Target, an Imm33-like domain-containing protein from Flavobacteriales: MENQESGVLKRYIELQKLTCKKYNSDFTPIDEKFFIGISSNLELEPLNGLRHPKHGKMDGWYIWSGEWSDEDDFFKPLCLEHLIELKPEITKYLGLDIGFRFLTDKNGYEDVWFDENITELK

Starting binder, a nanobody: QVQLVESGGGLVQVGGSLRLSCVVSGSISSILSLGWYRQAPGKRREMVADIYLGTLYDYAGSVKGRFTISRDNAKKTSYLQMNNVKPEDTGVYYCRLLMFGSYWGQGTQVTVSS

This is the structural model for those sequences.
Amino acid sequence: MENQESGVLKRYIELQKLTCKKYNSDFTPIDEKFFIGISSNLELEPLNGLRHPKHGKMDGWYIWSGEWSDEDDFFKPLCLEHLIELKPEITKYLGLDIGFRFLTDKNGYEDVWFDENITELK
Amino acid sequence: QVQLVESGGGLVQVGGSLRLSCVVSGSISSILSLGWYRQAPGKRREMVADIYLGTLYDYAGSVKGRFTISRDNAKKTSYLQMNNVKPEDTGVYYCRLLMFGSYWGQGTQVTVSS
């Protein structure tokens, strides 16, 4: 129901702002008309994310579970609406600014840090 | 190291067709996008066509229906098929690879004659 989804989105924005405050990040909202990248399997532990600068239709978020792979097709595009349904527990990180990364698991572990090496499109 | 080499540029008549190729070599990892950009005299470089994460296609409005981007993974080659070209398509065309950093080719000139 659209009103219910709108209310859920407002809750995630509030949590995103709190997360940004906690980790000294500017709040950089995702744009719902953009896509993010996800690995094909998000059921492994831990969940990882990094925010690269925006590029074309891609917002810049890349999210994977388990180990990173250098395979050409490791990431696939996903719209915001599907991510909220698939992995609501990580949406609180999606307002973190370009350069931020997170790692979290089902046991409540959380690590958020800034990586200057991913802040530019060269 | 990664290298991108464009080819296929040249002179083409209005309404004609041209096919550009970009061969990618070197250490290839997670490809975020592989696409084509162009720069006309006196203008900024602009996106022409791009493929995000191998599956999401994007085109500049001015080329939709006329240009087609494609990729041959076996040959590590990207193609830009340019059909029904117009004078406004004149410029230097660059291939671009994004892998958490940008890699550009040196460019290939396309000149559309009336």

The site is mostly loops: target residues His52 to Met58, Trp68 to Phe75 and the C-terminal tail, with strand residues such as Tyr62 and Pro77 alongside. Nanobody numbering is sequential. All structures and binding effects here are model predictions, and experiments might show otherwise.

Each trial makes one replacement in the parent sequence, the best design so far.

## Trial 1

Q: Leu53 in CDR2 nestles among target Met58, Tyr62, Phe75, Lys76 and Pro77. What does L53F do?

A: It ranks far lower, with no reliable docking. The ring probably fits poorly in a hollow that suits leucine.

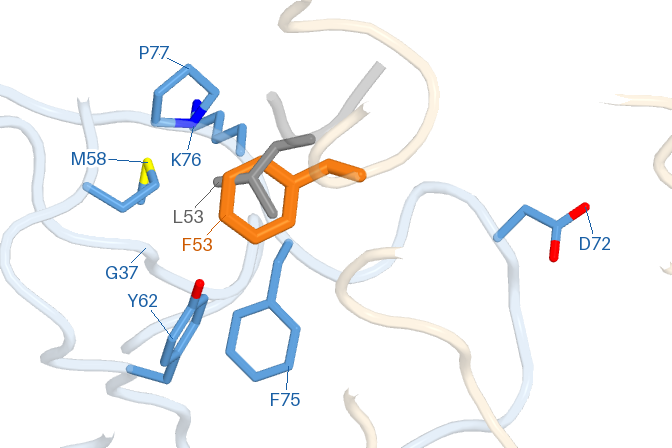
L53F near target Met58, Tyr62 and Phe75, with the old side chain gray, the new one orange and target residues blue. Only one of the repeated predictions is pictured each time, with dashes for its possible hydrogen bonds; the text goes by what most predictions agree on, which may be fewer bonds.

## Trial 2

Q: How does L32N fare, given that Leu32 in CDR1 rests on target Tyr62?

A: It underperforms badly in silico, and the binder's placement becomes uncertain. A polar amide is likely a poor substitute against this aromatic ring.

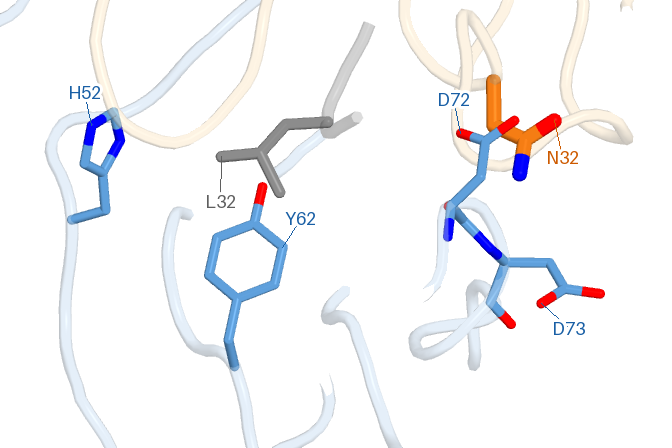
L32N, overlaid on the parent pose, near target His52 and Tyr62.

## Trial 3

Q: Phe100 in CDR3 touches target Leu50, His52, Tyr62 and Trp68. What follows from F100Y?

A: Predicted affinity decreases sharply, and no dependable complex emerges. This largely hydrophobic pocket may lack room or a partner for the hydroxyl.

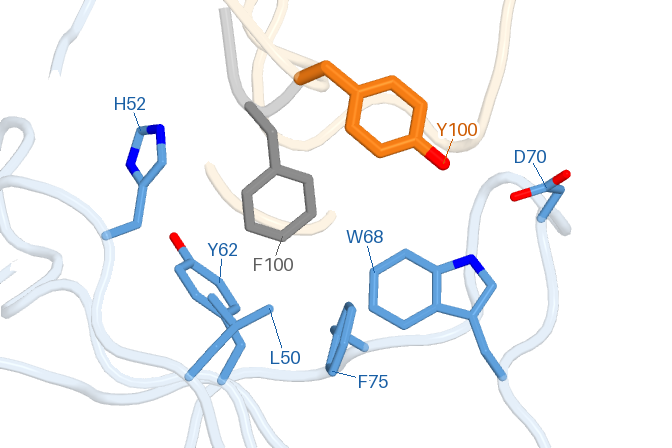
F100Y, overlaid on the parent pose, near target Leu50, Tyr62 and Trp68.

## Trial 4

Q: Asp50 in CDR2 hydrogen-bonds to target His55. What happens with D50T?

A: It comes out far behind in the prediction, without a trustworthy pose. Threonine, uncharged and branched, presumably cannot stand in for the carboxylate.

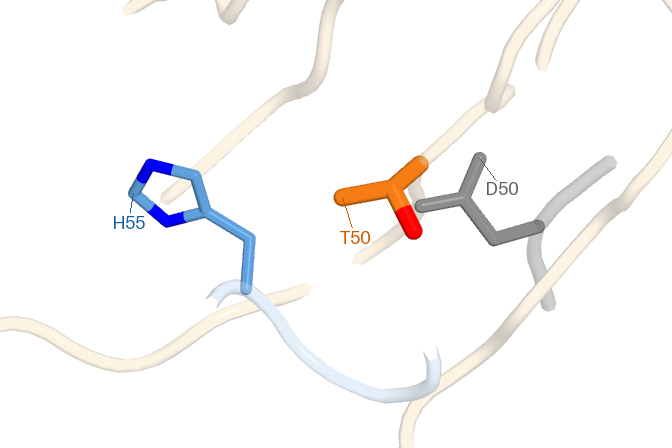
D50T beside target His55.

## Trial 5

Q: What about F100L, where Phe100 meets target Leu50, His52, Tyr62 and Trp68?

A: It ranks much lower and cannot be placed reliably. With tyrosine also disfavored, the pocket seems to need a flat, wholly nonpolar ring.

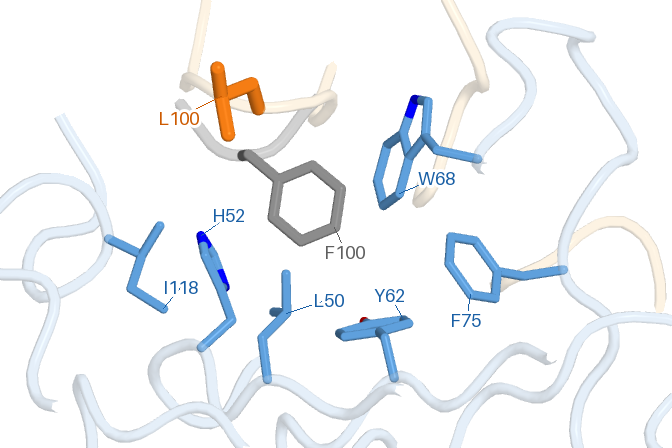
F100L, overlaid on the parent pose, near target Leu50, Tyr62 and Trp68.

## Trial 6

Q: Tyr52 in CDR2 lies along target His55, Gly56, Lys57 and Met58. How does Y52V compare?

A: It is predicted to be very harmful, leaving the docking in doubt. Valine is probably too short to cover this loop.

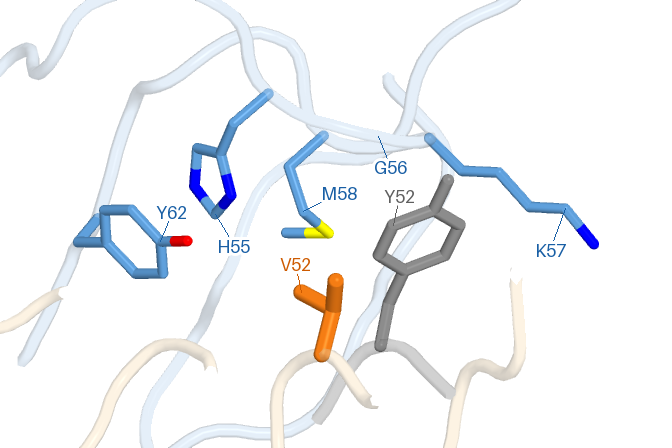
Y52V beside target His55 to Met58.

## Trial 7

Q: Gly54 in CDR2 has no lasting contact with the target. What does G54Q do?

A: It outperforms the parent sequence in silico and is carried forward. Gln54 hydrogen-bonds to the backbone of target Asp72, and binder Ile31 gains a backbone-to-backbone bond there too. Anchoring this loop apparently outweighs the losses, which include binder Arg71's salt bridge to Asp72 and binder Ser30's bond to target Ser69.

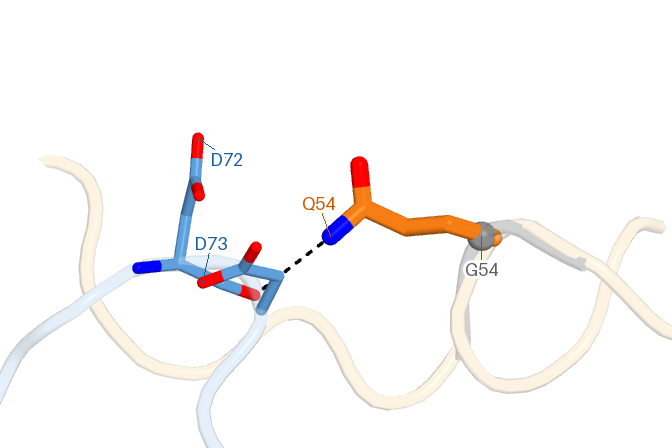
G54Q near target Asp72 and Asp73.

## Trial 8

Q: Ser33 in CDR1 hydrogen-bonds to target His55. What is the effect of S33L?

A: Predicted affinity decreases steeply, with no credible pose. Leucine cannot make that bond and may crowd the histidine.

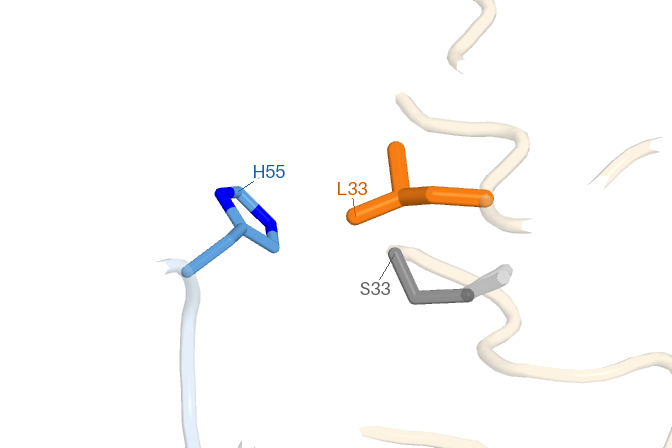
S33L beside target His55.

## Trial 9

Q: Leu98 in CDR3 contacts target His52, His55 and Leu121. Where does L98Y rank?

A: It ranks lower. Tyr98 keeps those neighbors and adds a hydrogen bond to His52, but binder Asp50 loses its bond to His55. The larger ring may disturb the arrangement around that histidine.

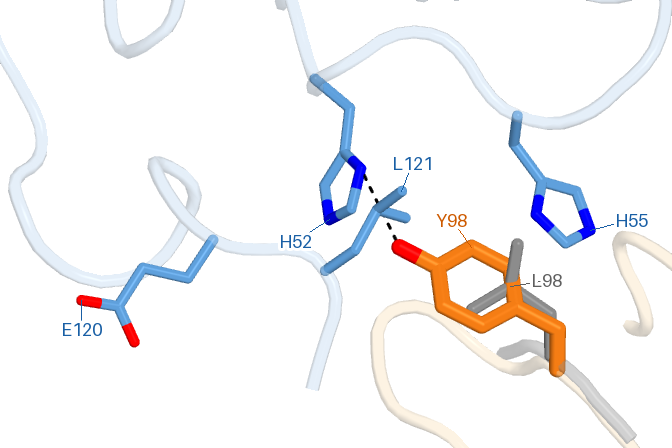
L98Y near target His52, His55 and Leu121.

## Trial 10

Q: Ile31 in CDR1 leans on target Asp72 and shares a backbone hydrogen bond with it. What comes of I31D?

A: It underperforms by a wide margin in silico. Asp31 holds no stable contact, and binder Ser33 and Asp50 both release target His55. Repulsion from the acidic loop is a likely cause.

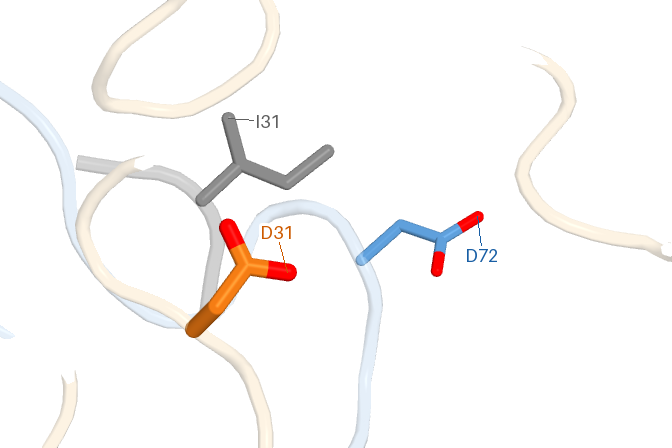
I31D near target Asp72.

## Trial 11

Q: Leu56 in CDR2 sits against target Phe35. How does L56Q fare?

A: It comes out well behind in the prediction. Gln56 finds no regular partner, the binder shifts, and its Ile31 loses hold of target Asp72. The hydrophobic contact with Phe35 may help set the binder's orientation.

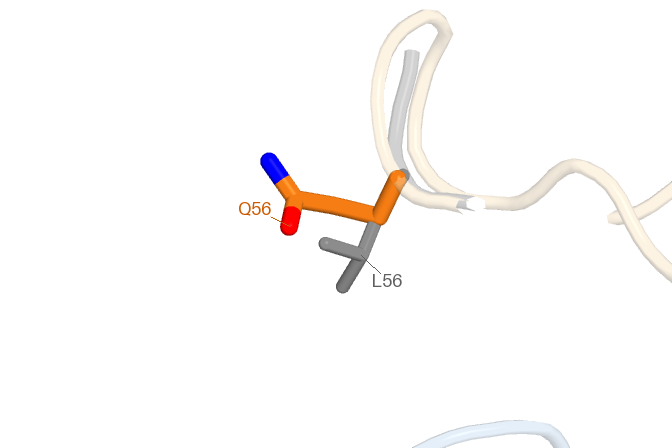
L56Q, with the old binder overlaid on the new pose and no target residue close enough to draw.

## Trial 12

Q: Ser30 in CDR1 touches target Phe75. What does S30I do?

A: Predicted affinity increases, and the replacement joins G54Q in the parent sequence. Ile30 reaches target Trp68, Asp70 and Phe74 as well as Phe75, probably covering an aromatic patch that serine leaves exposed.

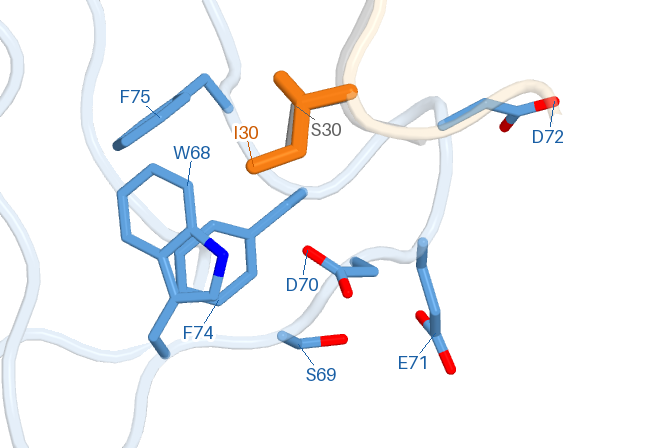
S30I near target Trp68, Asp70, Phe74 and Phe75.

## Trial 13

Q: Ser102 in CDR3 hydrogen-bonds to the backbone of target Leu121 and Lys122. What happens with S102E?

A: It is predicted to be harmless but no gain, so serine stays. Glu102 simply rests on Leu121, suggesting that the bonds to the tail add little or are easily offset.

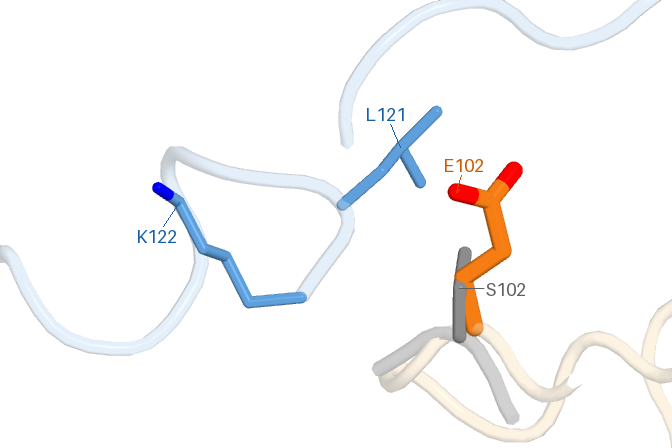
S102E beside target Leu121 and Lys122.

## Trial 14

Q: What does L32W do where Leu32 meets target Tyr62?

A: It ranks far lower. Trp32 touches target Tyr62, Trp68 and Phe75, but binder Phe100 loses Tyr62, while target Asp72 loses its backbone bond to binder Ile31 and its salt bridge to binder Lys76. Given the asparagine result too, this spot seems to need a hydrophobe of moderate size.

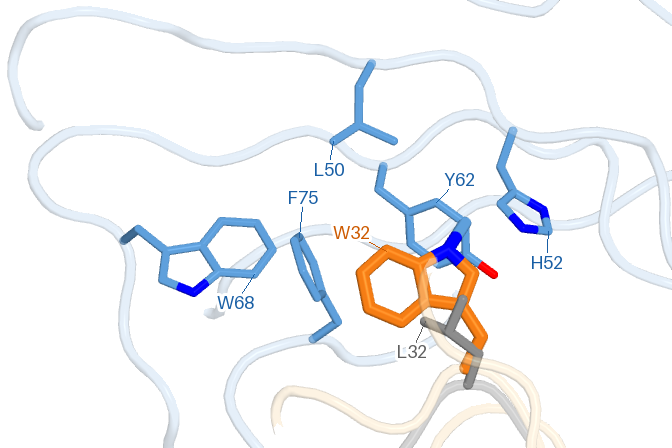
L32W near target Tyr62, Trp68 and Phe75.

## Trial 15

Q: Ile30 in CDR1 covers target Trp68, Asp70, Phe74 and Phe75. How does I30H compare?

A: It underperforms in silico. His30 retains those neighbors and adds a hydrogen bond to the backbone of target Ser69. Like serine, it may be too polar to match isoleucine on this patch.

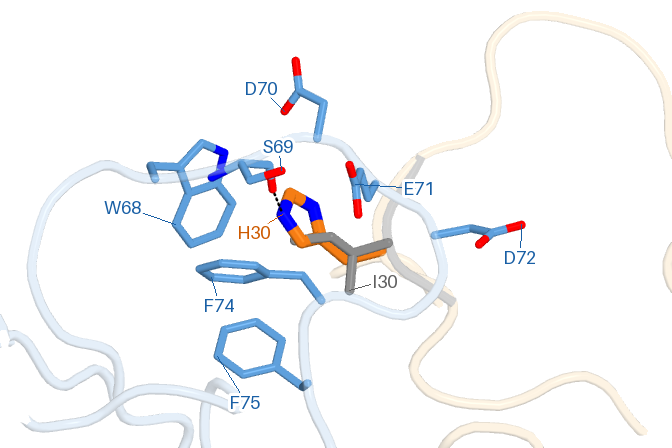
I30H near target Trp68, Ser69, Phe74 and Phe75.

## Trial 16

Q: Tyr57 in CDR2 hydrogen-bonds through its backbone to target Lys57. What follows from Y57T?

A: It comes out about level in the prediction and is not adopted. Thr57 makes the same bond, so the side chain probably matters little.

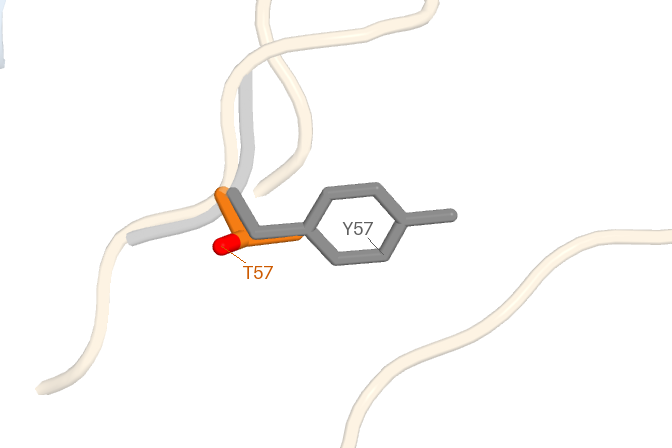
Y57T, with no target residue close enough to draw.

## Trial 17

Q: Asp58 in CDR2 lies against target Lys57. What is the effect of D58Y?

A: Predicted affinity decreases. Tyr58 still touches Lys57, so the contacts offer no explanation, though a negative charge may be useful beside the lysine.

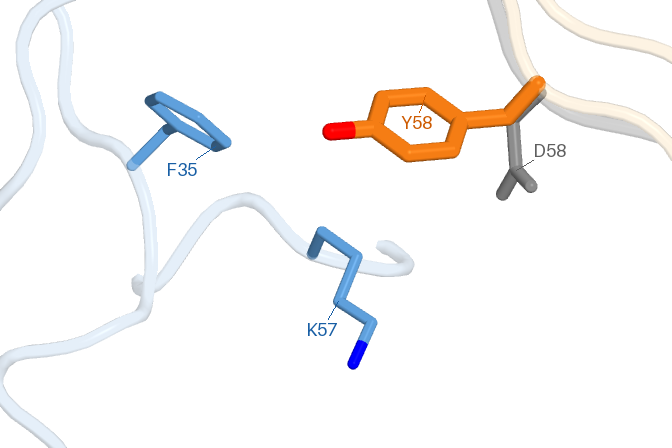
D58Y near target Phe35 and Lys57.

## Trial 18

Q: Leu53 in CDR2 now contacts target Met58, Phe75, Lys76 and Pro77. Where does L53I rank?

A: It ranks much lower. Ile53 keeps these contacts and adds target Tyr62, but binder Ser29 and Ile31 let go of target Asp70 and Asp72. As with phenylalanine, shape seems decisive: branching near the backbone may alter how the binder sits.

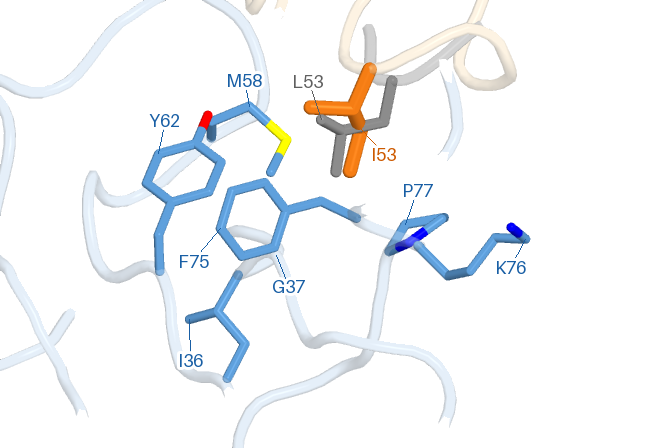
L53I near target Met58, Tyr62, Phe75 and Pro77.

## Trial 19

Q: Tyr52 in CDR2 spans target His55 to Met58. What does Y52F do?

A: It is predicted to be harmful. Phe52 covers the same stretch, yet binder Ser33, Asp50 and Arg96 all lose their hydrogen bonds to His55. The hydroxyl may help organize that network, while valine's larger penalty suggests the ring matters too.

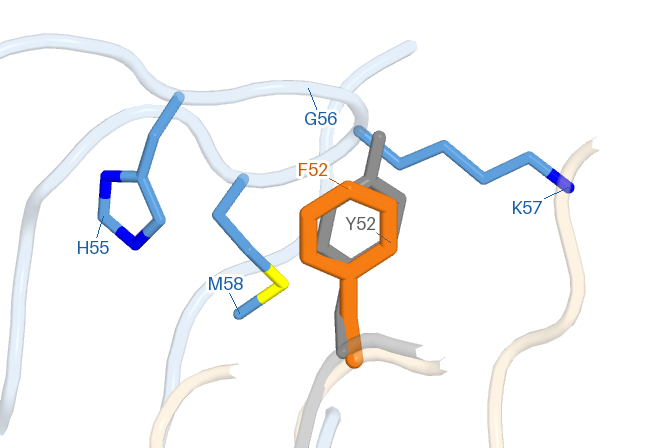
Y52F beside target His55 to Met58.

## What the target wants

The best design carries S30I and G54Q, has a confidently modelled interface and ranks far above the start: QVQLVESGGGLVQVGGSLRLSCVVSGSISIILSLGWYRQAPGKRREMVADIYLQTLYDYAGSVKGRFTISRDNAKKTSYLQMNNVKPEDTGVYYCRLLMFGSYWGQGTQVTVSS

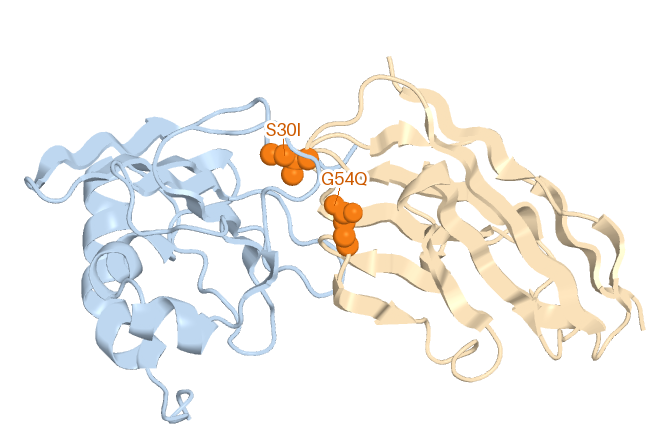
The final complex, with the target pale blue, the binder pale orange and the changed side chains as orange spheres.

The predictions favor closely fitted hydrophobic side chains on the target's nonpolar surface. On the binder, these are Ile30 against the Trp68 and Phe75 patch, Leu32 on Tyr62, Leu53 between Met58 and Pro77, Leu56 on Phe35, and Phe100 in the pocket by Leu50 and Trp68.

They also favor two polar anchors. Target His55 takes hydrogen bonds from binder Ser33, Asp50 and Arg96, with binder Tyr52 and Leu98 alongside. Target Asp72 is held by binder Gln54, Lys76 and the backbone of Ile31. Aspartate is preferred to tyrosine at binder position 58, while positions 57 and 102 tolerate the replacements tried.

The predictions argue against a negative charge at binder position 31, polar groups at the hydrophobic positions, and extra bulk or altered shape at 32, 53 and 100. An added contact is unlikely to pay if it loosens the hold on target His55 or Asp72.